# Nanobody substitutions against ribosome-associated translation inhibitor RaiA

The target is RaiA from Sinomicrobium: MKTDVHFVKLNTSKRIEDLTVKKIDTLTKKFDWVIKADVFFKQDPSSDGKGKICEIHLSVPGPEIFASSDKTSFEASLAETLDSIRKQLNKRKQQLNPR

Starting nanobody, numbered sequentially like the target: EVQLVESGGGLVQPGGSLRLSCAASGRTDSFRAVAWFRQAPGQEREFVAGIFILPGSTLYADSVRGRFTNSRDNSKNTLYLQMNSLRAEDTAVYYCAAVREYSSDTFPSPEGWDYWGQGTLVTVSS

This is the structural model for those sequences.
């Protein structure tokens, strides 16, 4: 399983990249049918204190699994996005193994 | 304030074509996805086509795949839906929608979208 991390109009961050890869590897340990993860980080120039965006698209059997979050830090957005991804992976696992 | 205004609806014969436009104004730079939904009489609002802003790719409902093309012009903050090979079952009010956060579970569901236009009517009738 391959994880690509993209920083869209942002300076790269090895800390965020390493955190992302580690958390995705941990999350997908029990979903060996996940083919690829594409992760996008972007900062939206917003005055409301949000705009630290994380978006994840997983290549899996069947329709793509994806989520996006817009929070006050990249760590918060990553955490919320991964929580959504985890819930969706559990659903897909049941669909692939209905019994 | 964010506003979405649809236009381009009308009466068209089966097999015909129509192009819908959705003009967005206000704070549109926070949108992460934009989409078209539609609602036929007596039916629930259903997903038609959506664009993921960051990847730039498009997701289509199976019923319109190959017939409809969803595109976006960032310079005009405008979303387009080119509808070809129209059928009677495509008759509906078409809505433009935008969202700041989404997932696979919420993307096809009307409840998962933050901003809506007022709709434009498309009638496909012989």
């Amino acid at each position: 399983m391959k994880t690509d991390v993209h920083f869209v109009k942002l300076n790269t961050s090895k800390r965020i990249e390493d955190l992302t890869v580690k958390k995705i590897d941990t999350l997908t340990k029990k979903f060996d049918w996940v083919i690829k993860a594409d992760v996008f980080f972007k900062q939206d120039p917003s005055s409301d204190g949000k705009g630290k965006i994380c978006e994840i698209h997983l290549s899996v059997p069947g329709p793509e699994i994806f989520a996006s979050s817009d929070k006050t830090s990249f760590e918060a957005s990553l955490a919320e996005t991964l929580d959504s991804i985890r819930k969706q992976l559990n659903k897909r696992k049941q669909q692939l193994n209905p019994r | 304030e964010v506003q979405l205004v649809e236009s381009g609806g009308g009466l068209v014969q089966p097999g015909g074509s129509l192009r819908l436009s959705c003009a967005a104004s206000g704070r549109t730079d926070s949108f992460r996805a934009v989409a078209w939904f539609r609602q036929a009489p007596g039916q629930e609002r259903e997903f038609v086509a959506g664009i993921f802003i960051l990847p730039g790719s498009t997701l289509y409902a199976d019923s319109v795949r190959g017939r409809f093309t969803n595109s976006r012009d960032n310079s005009k903050n405008t979303l387009y839906l080119q509808m070809n090979s129209l059928r009677a079952e495509d008759t509906a009010v078409y809505y433009c929608a935008a969202v700041r956060e989404y997932s696979s579970d919420t993307f096809p569901s009307p409840e998962g979208w933050d901003y809506w236009g007022q709709g434009t009517l498309v009638t496909v009738s012989s």

All structures and outcomes here are computed, and none has been tested by experiment.

## S30N and R32D

In the binder's CDR1, Ser30 grazes target Asp44. Binder Arg32 forms a salt bridge with that aspartate and rests on target Ile53, close to the like charge of target Lys42. Predicted binding is far weaker with the two substitutions, and the starting design remains the running best. The candidate cannot be placed reliably, plausibly because an acid at binder position 32 repels its former partner.

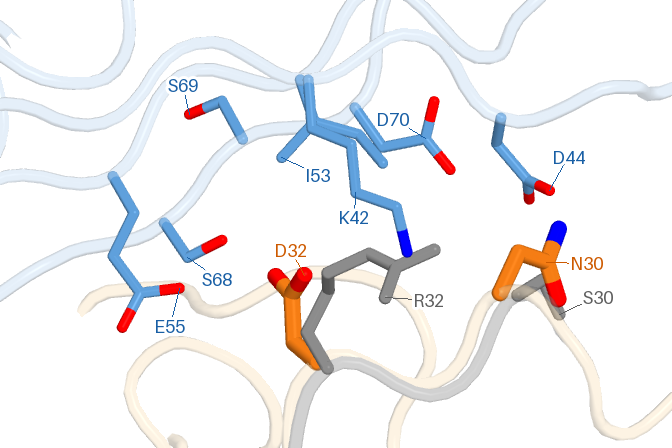
R32D and S30N overlaid on the earlier pose near target Lys42, Asp44 and Ile53, with old side chains gray, new ones orange and target residues blue. Throughout, dashed lines are the polar contacts of just the one model drawn; the text follows the consensus of the predictions, so the two can differ.

## R32P and R100K

Both binder arginines pair with target acids: Arg32 with Asp44, and Arg100 in CDR3 with Asp48. This candidate ranks far lower and is dropped. Its pose is uncertain. Lysine preserves a positive charge, whereas proline removes one and constrains the backbone, which makes R32P the likelier cause.

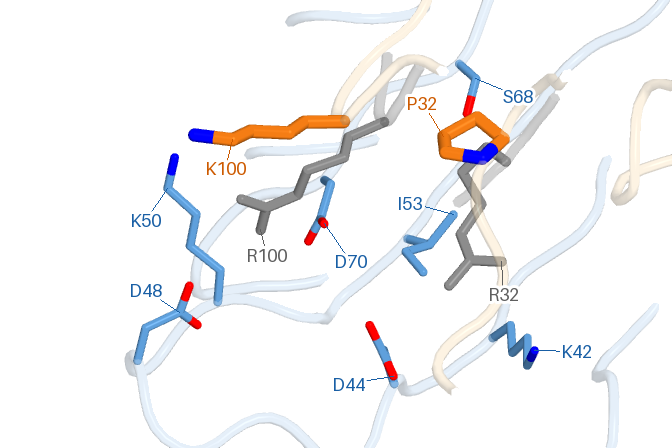
R32P and R100K overlaid on the earlier pose near target Asp44, Asp48 and Ile53.

## D29Y and P55K

Binder Asp29 in CDR1 only brushes target Asp44 and Pro45, while binder Pro55 in CDR2 lies against target Phe40 and His57. Computed binding goes up, making this the running best.

Tyr29 settles against both target residues, replacing an acid that sat near another acid. Lys55 keeps the proline's contacts and adds a salt bridge to target Glu64. Either could explain the gain, which comes despite binder Tyr102 no longer resting on target Glu55.

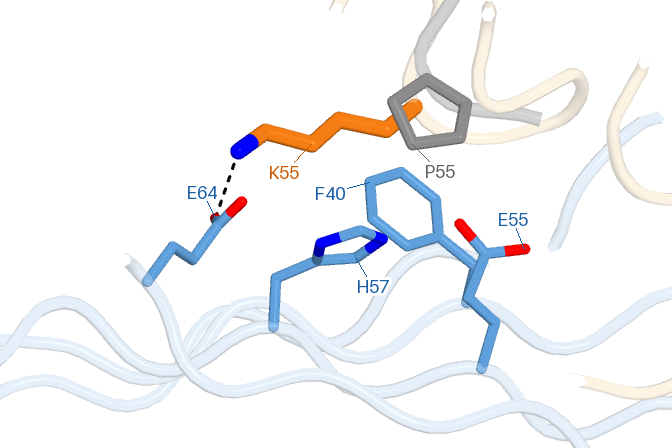
P55K with target Phe40, Glu55, His57 and Glu64.

## Y29D and E101S

Binder Tyr29 leans on target Asp44 and Pro45. Binder Glu101 in CDR3 lies along target Ser69 and Asp70, hydrogen-bonds to the Asp70 backbone and forms a salt bridge with Lys71, though the acidic Glu80 is nearby. The modelled interaction gets weaker, so neither substitution stays. Both replacements only skim the target, and either the lost ring contact or the lost salt bridge could be responsible.

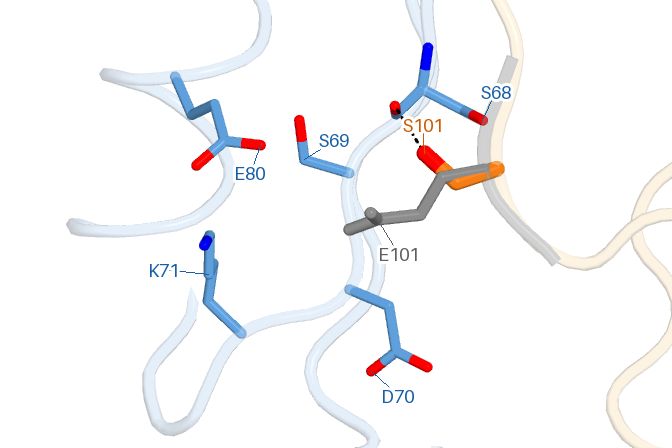
E101S with target Ser69, Asp70, Lys71 and Glu80.

## R32K and P108K

Binder Arg32 still sits among target Asp44, Ile53 and Lys42, and binder Pro108 in CDR3 has no lasting target contact. The candidate ranks higher and becomes the running best.

Lys32 keeps the salt bridge and the Ile53 contact without the close approach to Lys42, which may relieve repulsion. Binder Tyr102 returns to rest on target Glu55, and binder Asp105 now meets target Gln88. Lys108 makes no steady contact, but an indirect contribution is possible.

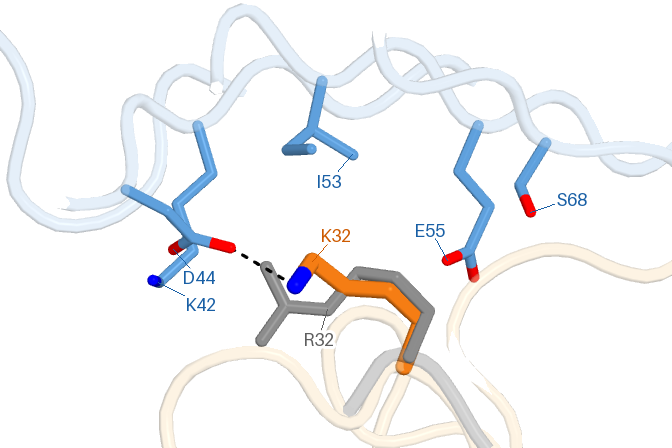
R32K with target Lys42, Asp44 and Ile53.

## K32E and D105Q

Binder Lys32 pairs with target Asp44 and touches Ile53, while binder Asp105 in CDR3 lies against Gln88 on a target helix. Together the substitutions are expected to hurt badly, and they are discarded. No dependable pose emerges. As with R32D, an acid facing target Asp44 is a likely problem, although D105Q may contribute.

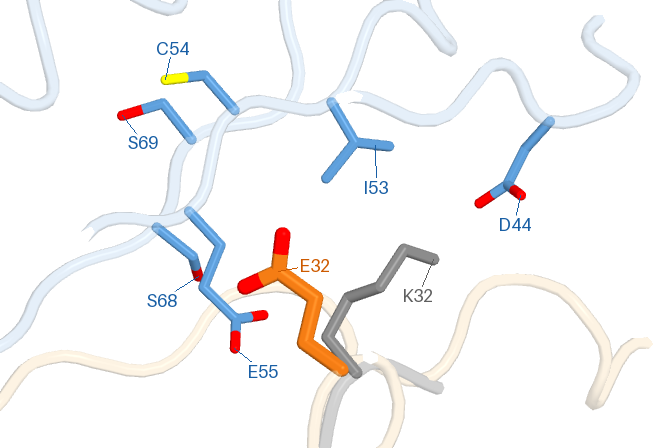
K32E overlaid on the earlier pose near target Asp44, Ile53 and Glu55.

## S103A and S104E

In CDR3, binder Ser103 touches target Ala67. Binder Ser104 pairs backbone to backbone with target Phe66, rests against it, and also hydrogen-bonds to the Phe66 backbone and to Gln88. Computed binding goes down sharply, leaving the running best unchanged.

Ala103 keeps its contact. Glu104 retains the backbone pairing but loses the other two hydrogen bonds, and binder Asp105 parts from target Gln88. This suggests that the small hydroxyl at binder position 104 matters.

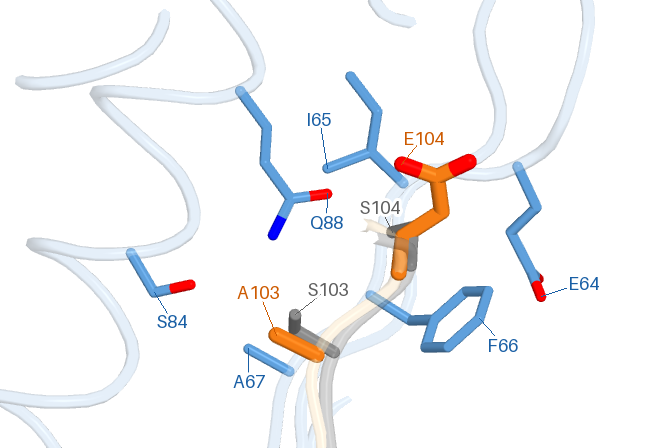
S104E and S103A with target Phe66, Ala67 and Gln88.

## T58P

Binder Thr58 in CDR2 has no persistent contact with the target. Predicted binding is about the same with proline, and the running best keeps threonine. Pro58 also stays clear of the target, consistent with a position outside the interface.

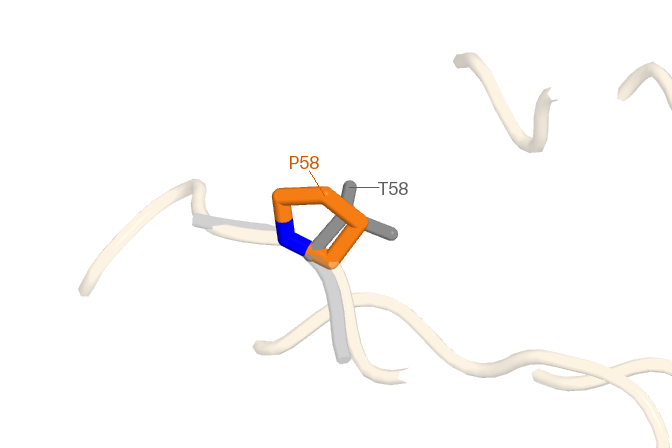
T58P, with no target residue near enough to draw.

## E101R and Y102K

Binder Glu101 pairs with target Lys71. Its CDR3 neighbour Tyr102 hydrogen-bonds to target Glu55, lies against Glu55, Phe66 and Ser68, and pairs with the Ser68 backbone. The candidate ranks far lower and is set aside. Its placement is unreliable, perhaps because it both reverses a paired charge and removes a well-connected ring.

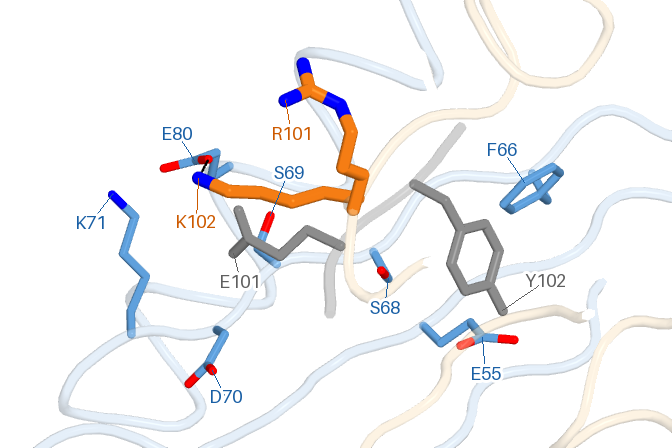
Y102K and E101R with target Glu55, Phe66, Ser68 and Lys71.

## K55L

Binder Lys55 lies across target Phe40 and His57 and forms a salt bridge with Glu64. With leucine the modelled interaction gets much weaker, so lysine stays. Leu55 still touches both rings but cannot pair with the acid. This single substitution points to the charge as important, and suggests that P55K contributed to the earlier gain.

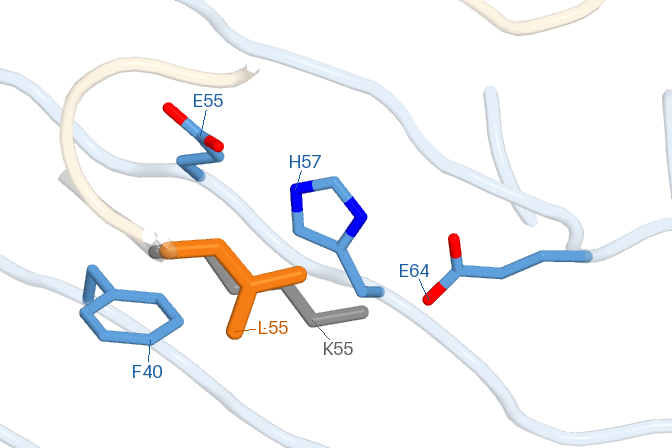
K55L with target Phe40, His57 and Glu64.

## F31L

Binder Phe31 in CDR1 makes no steady target contact. Computed binding goes down with leucine, and phenylalanine is retained. Leu31 has no steady contact either, so the contacts do not explain the result. The ring may help to shape the loop.

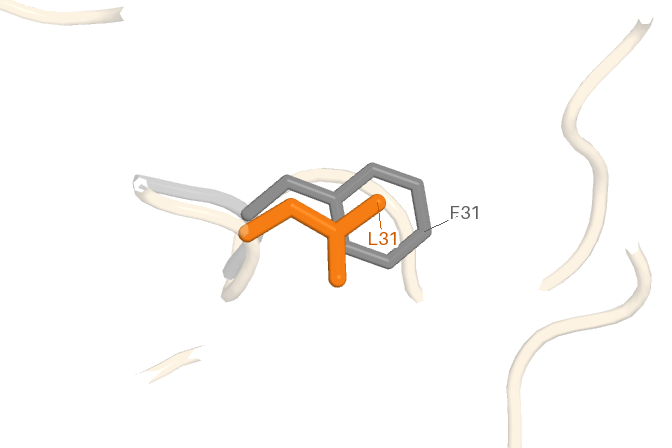
F31L, with no target residue in drawing range.

## S104N and F107K

Binder Ser104 hydrogen-bonds to target Phe66 and Gln88, and binder Phe107 in CDR3 rests against the same Phe66. Predicted binding is far weaker, and the pair is rejected. The model finds no convincing arrangement. Enlarging the serine and trading a hydrophobic ring for a charge could each disturb the fit around target Phe66.

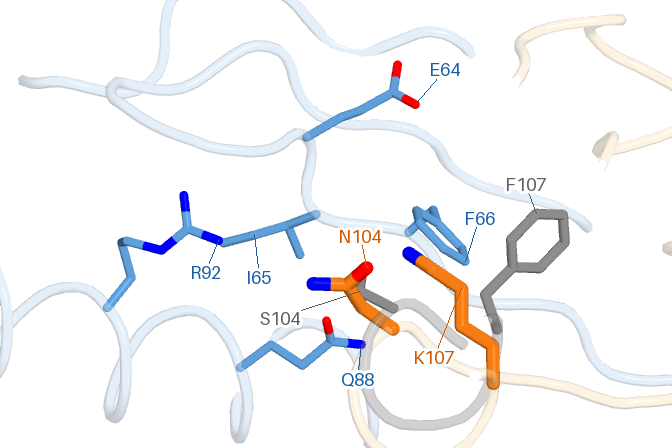
S104N and F107K with target Glu64, Phe66 and Gln88.

## E101R

Here only binder Glu101 changes, the residue that engages target Ser69, Asp70 and Lys71 near Glu80. The substitution is expected to hurt greatly and is not kept.

Arg101 merely grazes target Ser68, and new contacts between binder Tyr102 and target His57 do not compensate. Pairing with target Lys71 apparently outweighs any repulsion from Glu80. This reversal alone could account for the large drop seen alongside Y102K.

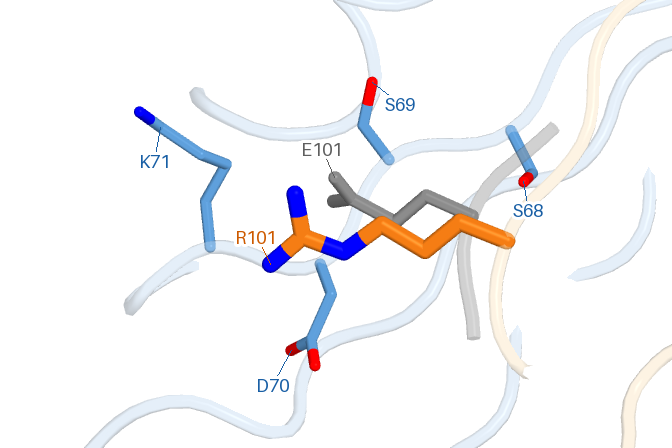
E101R with target Ser68, Ser69, Asp70 and Lys71.

## F107Y

Binder Phe107 contacts target Phe66, and tyrosine adds just a hydroxyl. The candidate ranks far lower, so the running best stands. Tyr107 still touches that ring, and binder Tyr29 even gains a backbone hydrogen bond to target Lys42. The contacts leave the drop unexplained, though a polar group may suit this spot poorly.

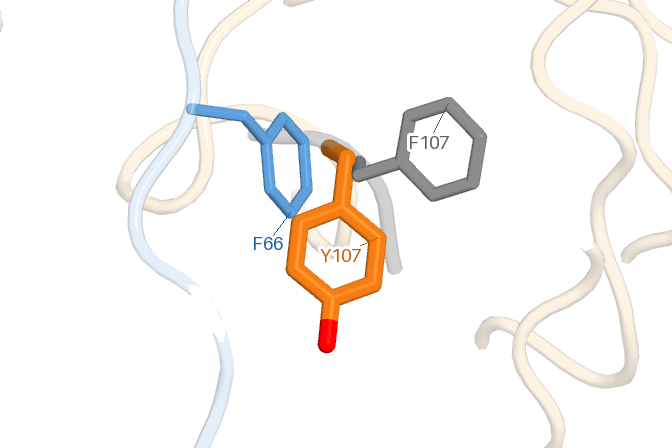
F107Y beside target Phe66.

## F52Q

Binder Phe52 in CDR2 sits against target His57 and Phe66. Predicted binding is stronger with glutamine, and this candidate takes over as the running best. Gln52 touches only His57, so no added contact explains the gain. A slimmer, polar side chain may fit better here, with binder Tyr102 and Phe107 already covering target Phe66.

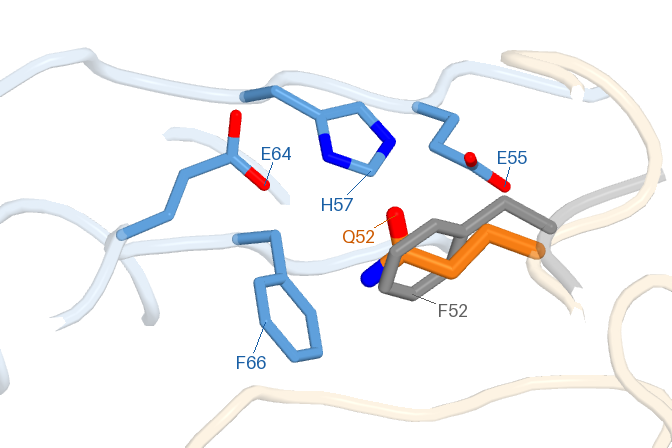
F52Q with target Glu55, His57, Glu64 and Phe66.

## L54K and Y102F

Binder Leu54 in CDR2 nestles against target Phe40, Lys42 and Glu55, and binder Tyr102 hydrogen-bonds to that same glutamate. Computed binding goes down steeply, and both substitutions are dropped. The pose is too uncertain to interpret. Lys54 would bring a like charge toward target Lys42, and Phe102 lacks the hydrogen-bonding hydroxyl, so either may be at fault.

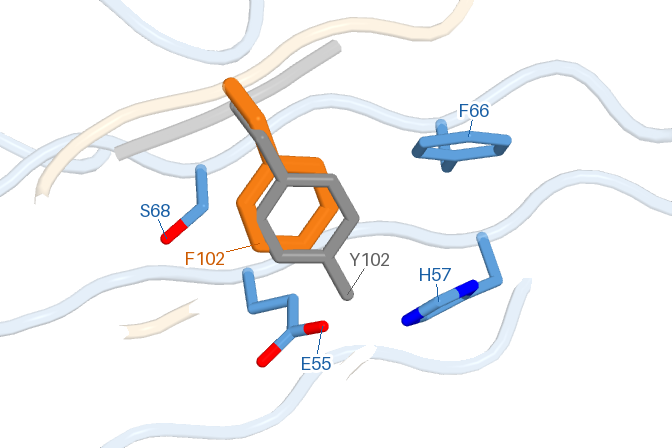
Y102F with target Glu55, His57, Phe66 and Ser68.

## S30Y and L54I

Binder Ser30 makes only glancing contact with target Asp44, while binder Leu54 touches target Phe40, Lys42 and Glu55. The modelled interaction gets stronger, giving a new running best.

Tyr30 hydrogen-bonds to Ser47 in a target loop, and Ile54 keeps the Phe40 and Lys42 contacts but leaves Glu55. Binder Lys32 gains a salt bridge to target Asp70, and binder Arg100 regains one to target Asp48 and touches Lys50. Binder Tyr29 loses its contact with target Asp44. The gain may reflect this wider resettling and cannot be assigned to either substitution.

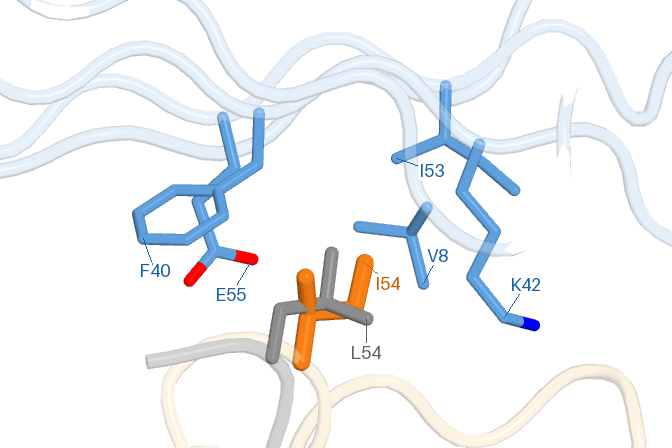
L54I with target Val8, Phe40, Lys42 and Glu55.

## S103K and S104T

Binder Ser103 lies against target Ala67, and binder Ser104 hydrogen-bonds to target Phe66 and Gln88. This candidate ranks far lower and is not adopted. No trustworthy pose results. Threonine keeps a hydroxyl, but its extra methyl or the long lysine may crowd the pairing with the target strand.

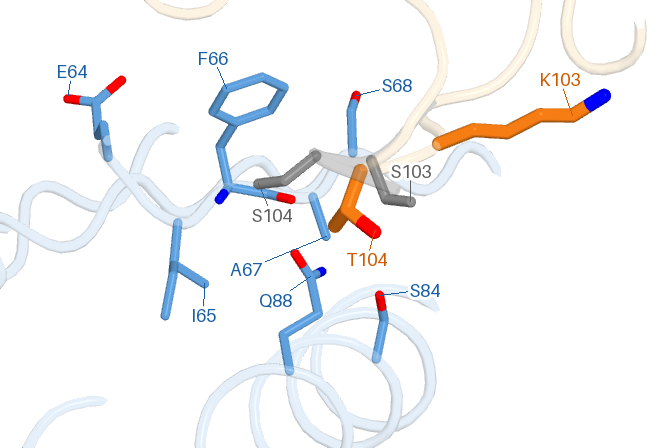
S103K and S104T overlaid on the earlier pose near target Phe66, Ala67 and Gln88.

## The resulting design

The best design overall carries D29Y, S30Y, R32K, F52Q, L54I, P55K and P108K. It ranks far higher than the start, and its interface is predicted with confidence.

Final sequence: EVQLVESGGGLVQPGGSLRLSCAASGRTYYFKAVAWFRQAPGQEREFVAGIQIIKGSTLYADSVRGRFTNSRDNSKNTLYLQMNSLRAEDTAVYYCAAVREYSSDTFKSPEGWDYWGQGTLVTVSS

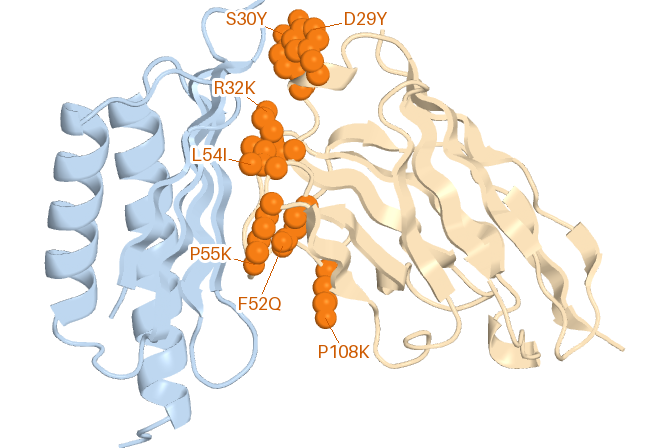
The whole final complex, with the target pale blue, the binder pale orange and side chains that differ from the start as orange spheres.

## What the predictions favor against RaiA

The predictions favor a CDR3 that pairs with the target strand at Phe66 and Ser68. On the binder, this means an acid at 101 for target Lys71, tyrosine at 102 for target Glu55, small residues at 103 and 104, and phenylalanine at 107 against target Phe66. Binder Ser104 also reaches target Gln88. The evidence is clearest for positions 101 and 107, which were changed alone.

Positive binder side chains meet the surrounding target acids: Lys55 pairs with Glu64, Lys32 with Asp44 and Asp70, and Arg100 with Asp48 and Asp70. The favored design also has an aliphatic residue at 54 against target Phe40, glutamine at 52, and tyrosines at 29 and 30 facing target Pro45 and Ser47.

On the binder, the predictions argue against a positive charge at 101, leucine at 55 or 31, and a hydroxyl on the ring at 107. Acids or proline at 32 and larger residues at 104 also look unfavorable, although each was tried only alongside another substitution.